# Antibody edits against a Bacillota phosphoesterase

The surface this antibody Fv covers on its target, a phosphoesterase from Bacillota, spans several strands and their neighboring helices and loops, mixing hydrophobic and charged side chains. All structures and outcomes here come from computation, not experiment.

Target sequence: MRIVIVSDNHGNQNILKILYHIYSSLYKDNVKFIHLGDSQATNINDLNNFICVKGNNDTLDLPKFQRLTVLDKRIHFSHGDEGLDEIKKDIDQHHPDIYLYGHTHLVKEQIYNNCLILNPGSITLPRDDWHGSYIILTIDKKVTYKVVRINVETILNQYQCFIK

Starting antibody: VH: EVQLVQSGAEVKKPGSSVKVSCKASGGIFLLYEYSWVRQAPGQGLEWMGVIYSLYAYTNYAQKFQGRVTITADESTSTAYMELSSLRSEDTAVYYCARTLIDHTNFDSWGQGTLVTVSS VL: NFMLTQPHSVSESPGKTVTISCTRSSGSIRSQHVQWYQQRPGSAPTTVIYEGDKRPSGVPDRFSGSIDSSSNSASLTISGLKTEDEADYYCQSYDFLLDIFVFGGGTKLTVL

Antibody residues are marked HC (heavy chain) or LC (light chain) and numbered sequentially along each chain. Unmarked residues belong to the target. Each step is made from, and compared with, the best design so far.

## Step 1: HC L54->Q + LC Y94->D + LC L97->Q

Problem: Do these edits tend to improve or spoil predicted binding?

Solution: They are predicted to spoil it badly and are dropped. Beforehand, HC L54 in CDR-H2 rests against I22. In CDR-L3, LC Y94 lies against K146 and hydrogen-bonds to the V147 backbone, while LC L97 meets V107. The variant cannot be placed reliably, plausibly because polar groups replace so much hydrophobic surface.

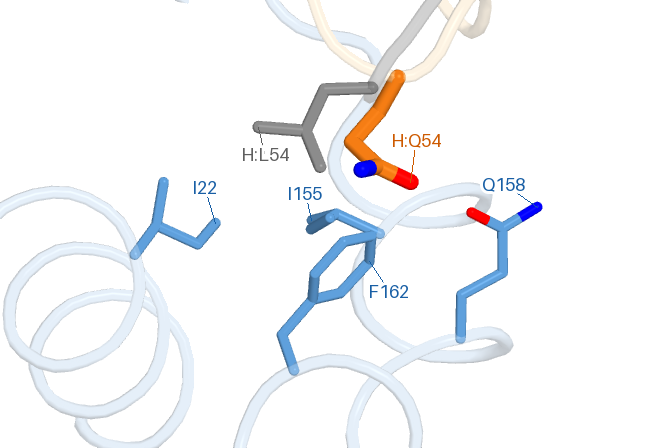
HC L54->Q overlaid on the earlier pose near I22, I155 and F162, with the old side chain gray, the new one orange and target residues blue. Only one of the repeated predictions is pictured each time, with dashes for its possible hydrogen bonds; the description keeps to bonds found in a majority of the models.

## Step 2: LC L97->E

Problem: Does modelled binding get worse or better with LC L97->E?

Solution: Much worse, most likely, so the starting design stays. LC L97 touches V107 and makes a backbone hydrogen bond to R149, whereas the variant has no dependable pose. A carboxylate probably suits neither the nonpolar V107 nor the nearby acidic E109.

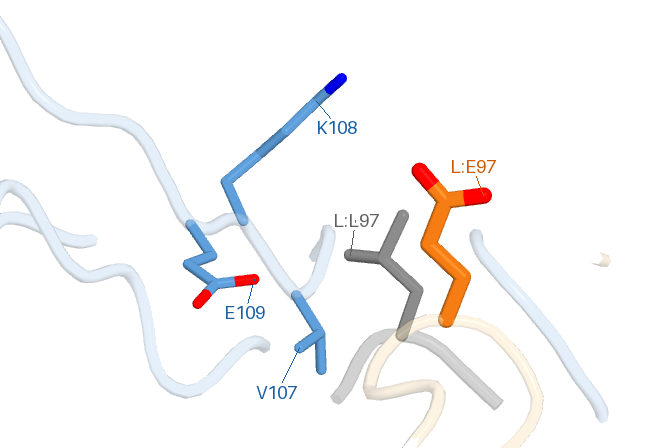
LC L97->E overlaid on the earlier pose, beside V107, K108 and E109.

## Step 3: LC R30->I + LC S31->Y + LC F96->S

Problem: Does this variant show enhanced predicted affinity over the best design so far?

Solution: Yes, the prediction is enhanced, and all three edits carry forward. In CDR-L1, LC I30 gives up the arginine's salt bridge to E109. LC Y31, replacing a serine that only grazes K142, settles against I111, L116, V143 and Y145, pairing backbones with Y145. In CDR-L3, LC S96 keeps only Y145 and V147 from the phenylalanine's broad footprint. The new tyrosine packing may outweigh the losses, but the pose also shifts and no edit is isolated.

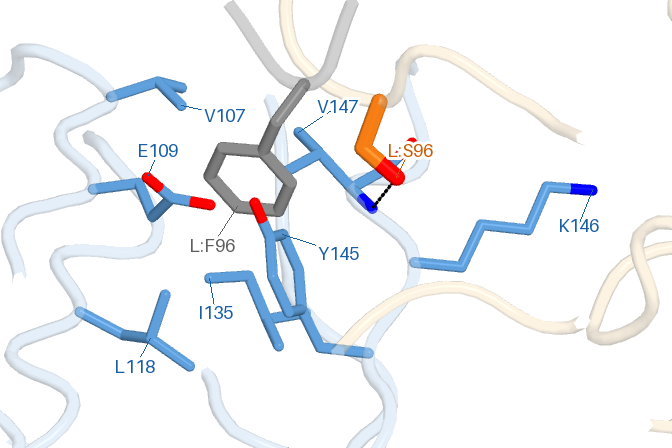
LC F96->S among V107, E109, I135, Y145 and V147.

## Step 4: HC Y52->L

Problem: Is HC Y52->L expected to improve or spoil binding?

Solution: It is expected to improve it and is kept. This CDR-H2 position makes little contact either way, skimming K146 before and V148 and R149 after. Elsewhere, HC I101 gains V148, and LC S96 and LC L97 gain backbone hydrogen bonds to R149, although HC L54 loses I155. The smaller side chain may let neighboring loops seat better.

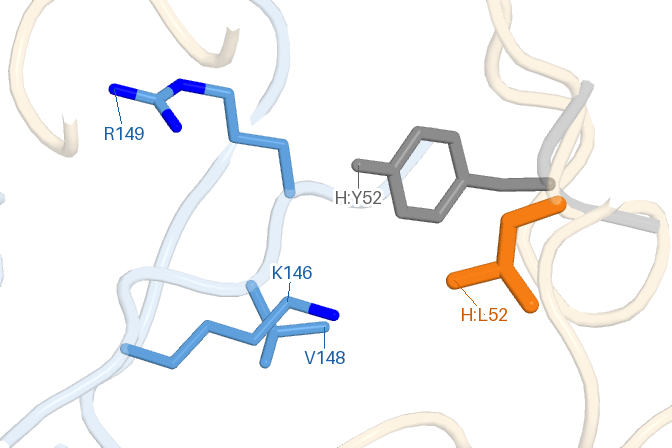
HC Y52->L near K146, V148 and R149.

## Step 5: LC S96->R

Problem: Is predicted binding worse or better with LC S96->R?

Solution: Far worse, by the prediction, so serine stays. Arginine trades a backbone hydrogen bond to R149 for a salt bridge with E109, a hydrogen bond to Y145 and contact with V147. Meanwhile, LC E51 approaches the like-charged D140. These contacts hardly explain so large a drop, though confining a long, charged side chain here may be costly.

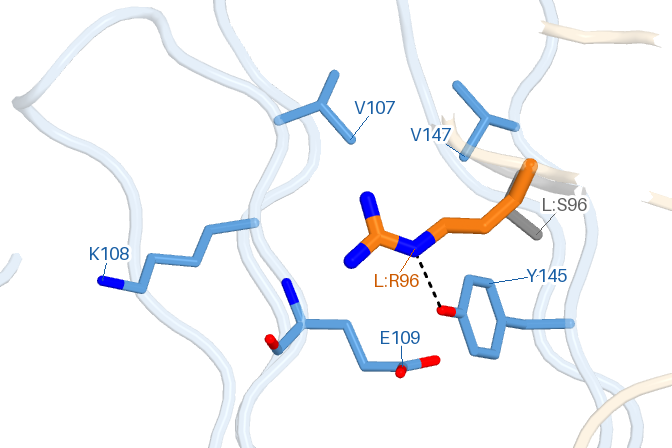
LC S96->R beside V107, E109, Y145 and V147.

## Step 6: HC L52->H + LC Y31->N + LC S96->R

Problem: Do these edits enhance computed affinity?

Solution: No, computed affinity is greatly diminished, and none is kept. No trustworthy pose emerges. Asparagine removes the LC Y31 ring that covers I111, L116, V143 and Y145, and histidine replaces the lightly engaged HC L52. Since LC S96->R is damaging alone, the other edits' share is unknown.

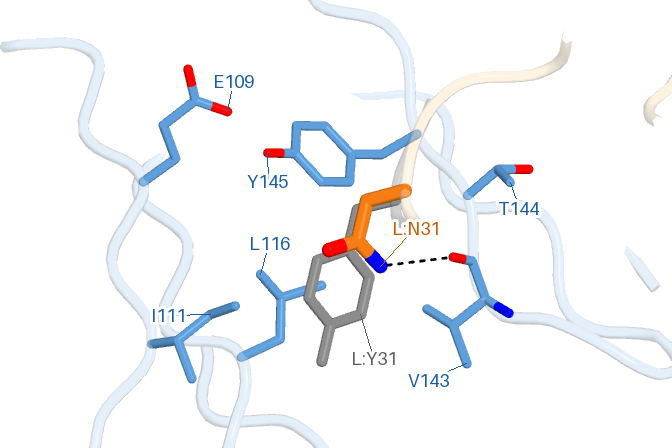
LC Y31->N near I111, L116, V143 and Y145.

## Step 7: HC Y55->F + HC F106->L + LC Y31->L

Problem: Does this combination tend to improve or spoil modelled binding?

Solution: It seems to do neither and is not adopted. In CDR-H2, HC F55 loses the hydrogen bond to Y134 but keeps the ring's contacts with I22, Y134, V148, I150 and I155, suggesting the hydroxyl is dispensable. LC L31 covers less than tyrosine but retains L116 and the backbone pairing with Y145. HC position 106, in CDR-H3, has no lasting target contact.

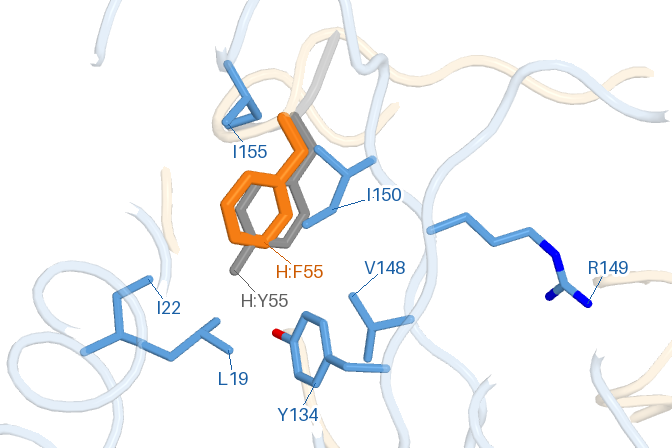
HC Y55->F among I22, Y134, V148, I150 and I155.

## Step 8: LC G52->D + LC S96->F + LC L98->G

Problem: Does predicted binding get worse or better with these edits?

Solution: Better, most likely, and all three carry forward. In CDR-L2, LC D52 forms a salt bridge with K142, which glycine scarcely reaches, while LC D53 loses its own bridge to that lysine. The restored LC F96 spreads across V107, E109, I135, Y145, K146 and V147. LC position 98 only brushes W130, but removing its side chain may help HC Y57 and HC N59 reach that tryptophan, as they now do. Any of the three could contribute.

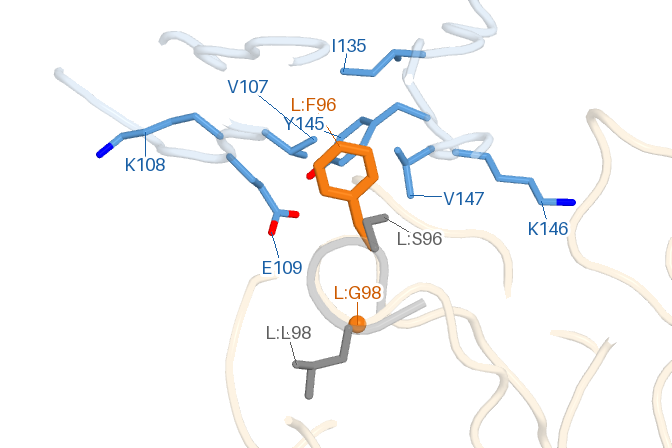
LC S96->F + LC L98->G with V107, E109, I135, Y145 and V147.

## Step 9: HC F106->L + LC G98->L + LC F101->L

Problem: Is modelled affinity enhanced in this variant?

Solution: No, it is modelled as comparable, so the step 8 design stays. These CDR-H3 and CDR-L3 positions have at most glancing contact before or after, with W130 or K146, which may explain their tolerance. HC I101 loses Y23 without evident cost.

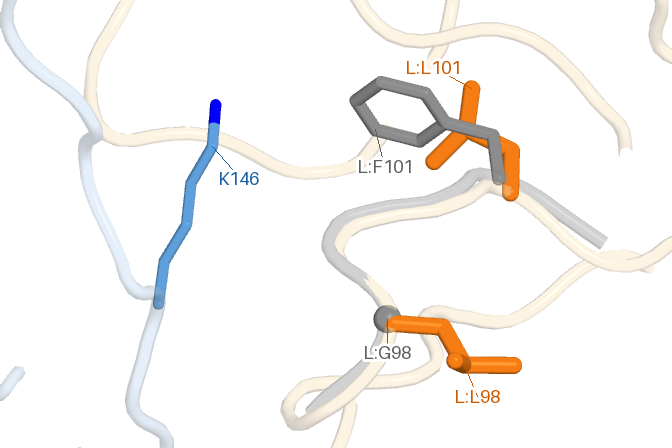
LC G98->L + LC F101->L, shown with K146.

## Step 10: HC T99->W + LC D53->Q + LC L97->Y

Problem: Are these edits predicted to improve or spoil binding?

Solution: They are predicted to spoil it and are set aside. LC Q53 forfeits a salt bridge to K141, while LC Y97 stays against E109 and adds a hydrogen bond to its backbone. HC W99 finds no stable contact, and its bulk may disturb CDR-H3: HC H103 loses hydrogen bonds to R2 and K146, and HC T104 leaves K146.

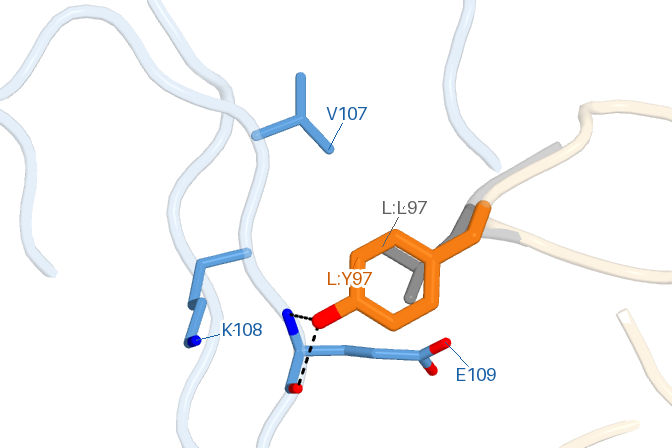
LC L97->Y beside V107, K108 and E109.

## Step 11: LC D52->Q

Problem: Does computed binding get worse or better with LC D52->Q?

Solution: Worse, most likely, so aspartate stays. Glutamine still lies against K142 but cannot form the salt bridge. Other contacts rearrange, including a new bridge from LC K54 to D140, without making up the loss. This lone edit suggests that the negative charge beside K142 matters.

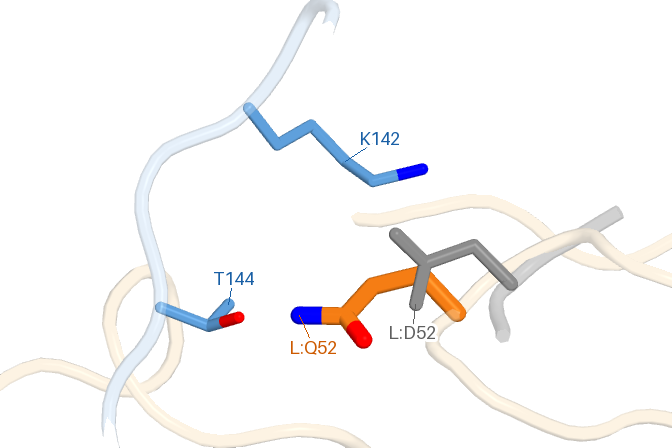
LC D52->Q beside K142 and T144.

## Step 12: HC A56->L + LC F96->Y + LC G98->R

Problem: Does this variant show enhanced predicted affinity?

Solution: No, the prediction is diminished, and the edits are discarded. HC position 56 in CDR-H2 still meets T154, and LC position 98 still skims W130. LC Y96 hydrogen-bonds to the E109 backbone but loses I135 and K146. Its hydroxyl may keep the ring from seating fully, though the other edits could share the blame.

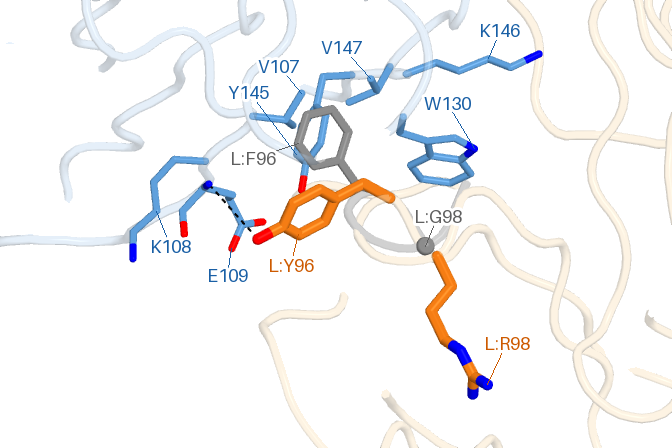
LC F96->Y + LC G98->R with V107, E109, W130 and Y145.

## Step 13: HC Y55->W + HC H103->W + LC I30->D

Problem: Do these edits tend to improve or spoil computed binding?

Solution: They seem to do neither and are not kept. HC W55 retains the hydrogen bonds to Y134 and N151, trading V148 and R149 for I15, I18 and I155. In CDR-H3, HC W103 loses the hydrogen bond to R2 but keeps its backbone bond to K146. LC position 30 remains peripheral. Gains and losses may cancel.

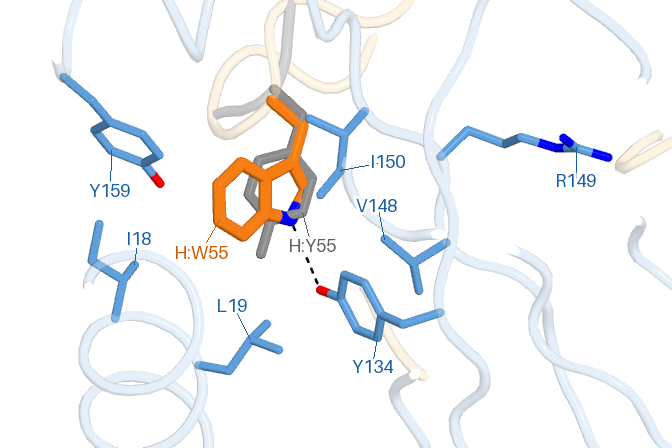
HC Y55->W among I18, Y134, V148 and I150.

## Step 14: LC I30->R + LC Y31->L + LC G98->L

Problem: Is binding expected to get worse or better with this combination?

Solution: Worse is the expectation, so nothing carries forward. LC R30 reaches I111 and N114, while LC L31 moves from L116 and V143 toward E109 and Q110. Across the interface, HC Y55 loses its backbone pairing with N151. LC L31 and LC L98 each appear in an earlier neutral variant, so the arginine or the combination may be displacing the antibody.

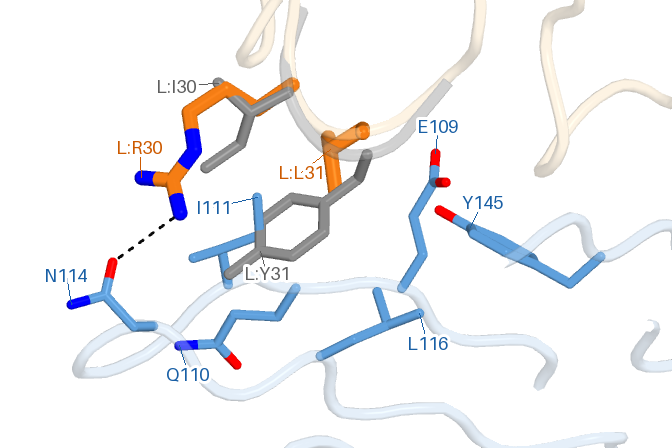
LC Y31->L + LC I30->R near E109, I111, N114 and L116, with the old antibody overlaid on the new pose.

## Step 15: LC I29->L + LC Y94->F + LC F96->L

Problem: Do these edits enhance modelled affinity over the best design so far?

Solution: No, modelled affinity is sharply diminished, and they are dropped. LC L29 in CDR-L1 gains a backbone hydrogen bond to K142. However, LC F94 lacks the hydroxyl that bonds to the V147 backbone, and LC L96 reaches only Y145 and V147. Either CDR-L3 loss could matter, conservative as the edits look.

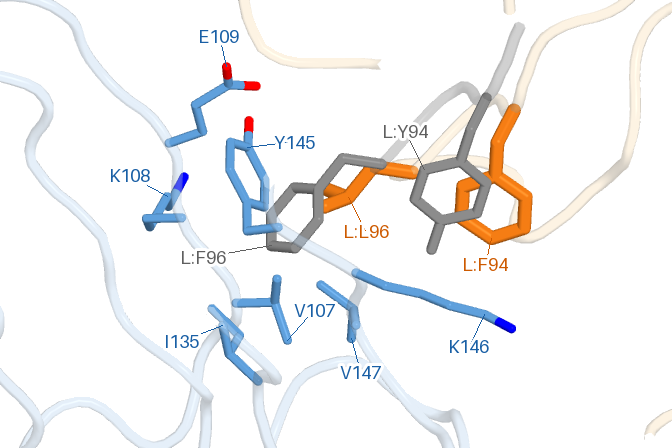
LC F96->L + LC Y94->F with V107, I135, Y145, K146 and V147.

## Step 16: HC Y55->I + LC I29->Q + LC H33->E

Problem: Does this combination tend to improve or spoil predicted binding?

Solution: It tends to spoil the prediction and is not adopted. HC I55 loses I22, Y134 and the backbone pairing with N151. In CDR-L1, LC Q29 has no persistent contact, and LC E33 hydrogen-bonds to T144 but leaves K142. Variants with other aromatics at HC position 55 hold level, making the missing ring a plausible cause.

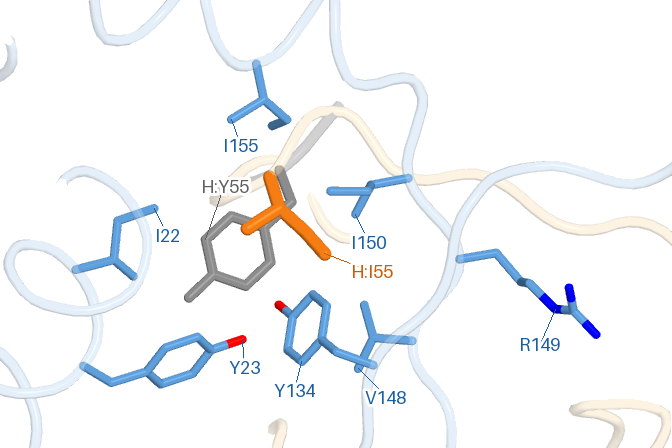
HC Y55->I near I22, Y134, V148 and I150, with the old antibody overlaid on the new pose.

## Step 17: LC F96->D

Problem: Does modelled binding get worse or better with LC F96->D?

Solution: Far worse, most likely, so phenylalanine stays. Aspartate touches and hydrogen-bonds to Y145 but abandons the rest of the ring's footprint and puts a negative charge beside E109. Lost hydrophobic packing and repulsion probably act together.

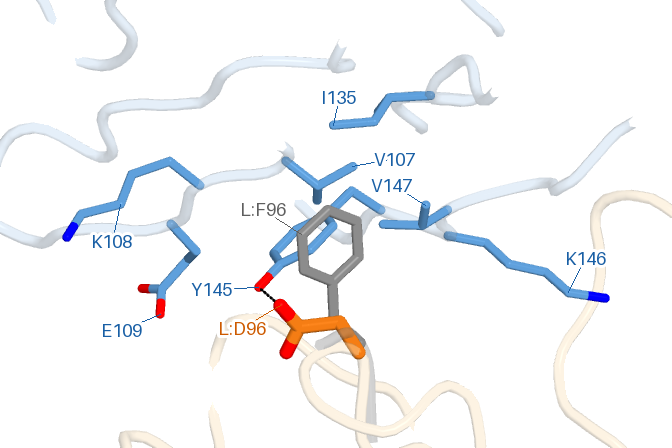
LC F96->D among V107, E109, I135, Y145 and V147.

## What this target wants from a binder

The best design overall comes from step 8 and is predicted to bind far better than the start. Its net edits are HC Y52->L + LC R30->I + LC S31->Y + LC G52->D + LC L98->G.

Final antibody: VH: EVQLVQSGAEVKKPGSSVKVSCKASGGIFLLYEYSWVRQAPGQGLEWMGVILSLYAYTNYAQKFQGRVTITADESTSTAYMELSSLRSEDTAVYYCARTLIDHTNFDSWGQGTLVTVSS VL: NFMLTQPHSVSESPGKTVTISCTRSSGSIIYQHVQWYQQRPGSAPTTVIYEDDKRPSGVPDRFSGSIDSSSNSASLTISGLKTEDEADYYCQSYDFLGDIFVFGGGTKLTVL

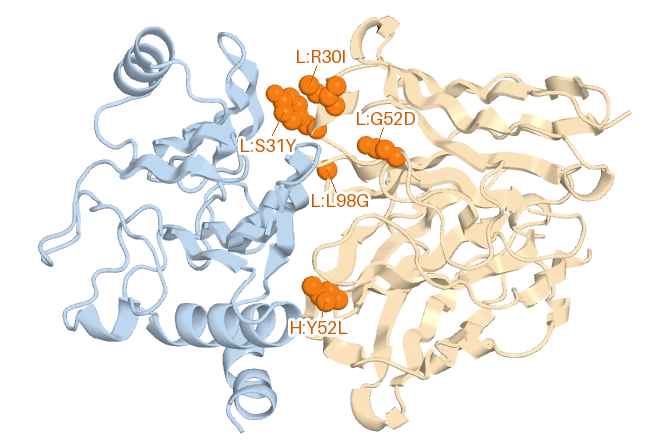
The final complex, with the target pale blue, the antibody pale orange and side chains that differ from the start as orange spheres.

The predictions favor large hydrophobic side chains at three sites. LC F96 covers the patch around V107, I135, Y145 and V147. LC Y31 covers I111, L116 and V143, with leucine tolerated in one combination. An aromatic at HC position 55 lies against I22, Y134 and I150. Nearby, leucine is favored over tyrosine at HC position 52, probably for indirect reasons.

Around these sites, the favored design pairs acids with the target's basic residues. LC D52 with K142 has the most direct support, alongside LC D53 with K141 and the untested pairs of HC E33 with K146 and HC D102 with R2. It also keeps the hydrogen bond from LC Y94 to the V147 backbone.

The predictions disfavor either charge at LC position 96, glutamate at LC position 97 and loss of the acid at LC position 52. They suggest placing salt bridges around the hydrophobic patches while keeping the patches themselves covered by nonpolar groups.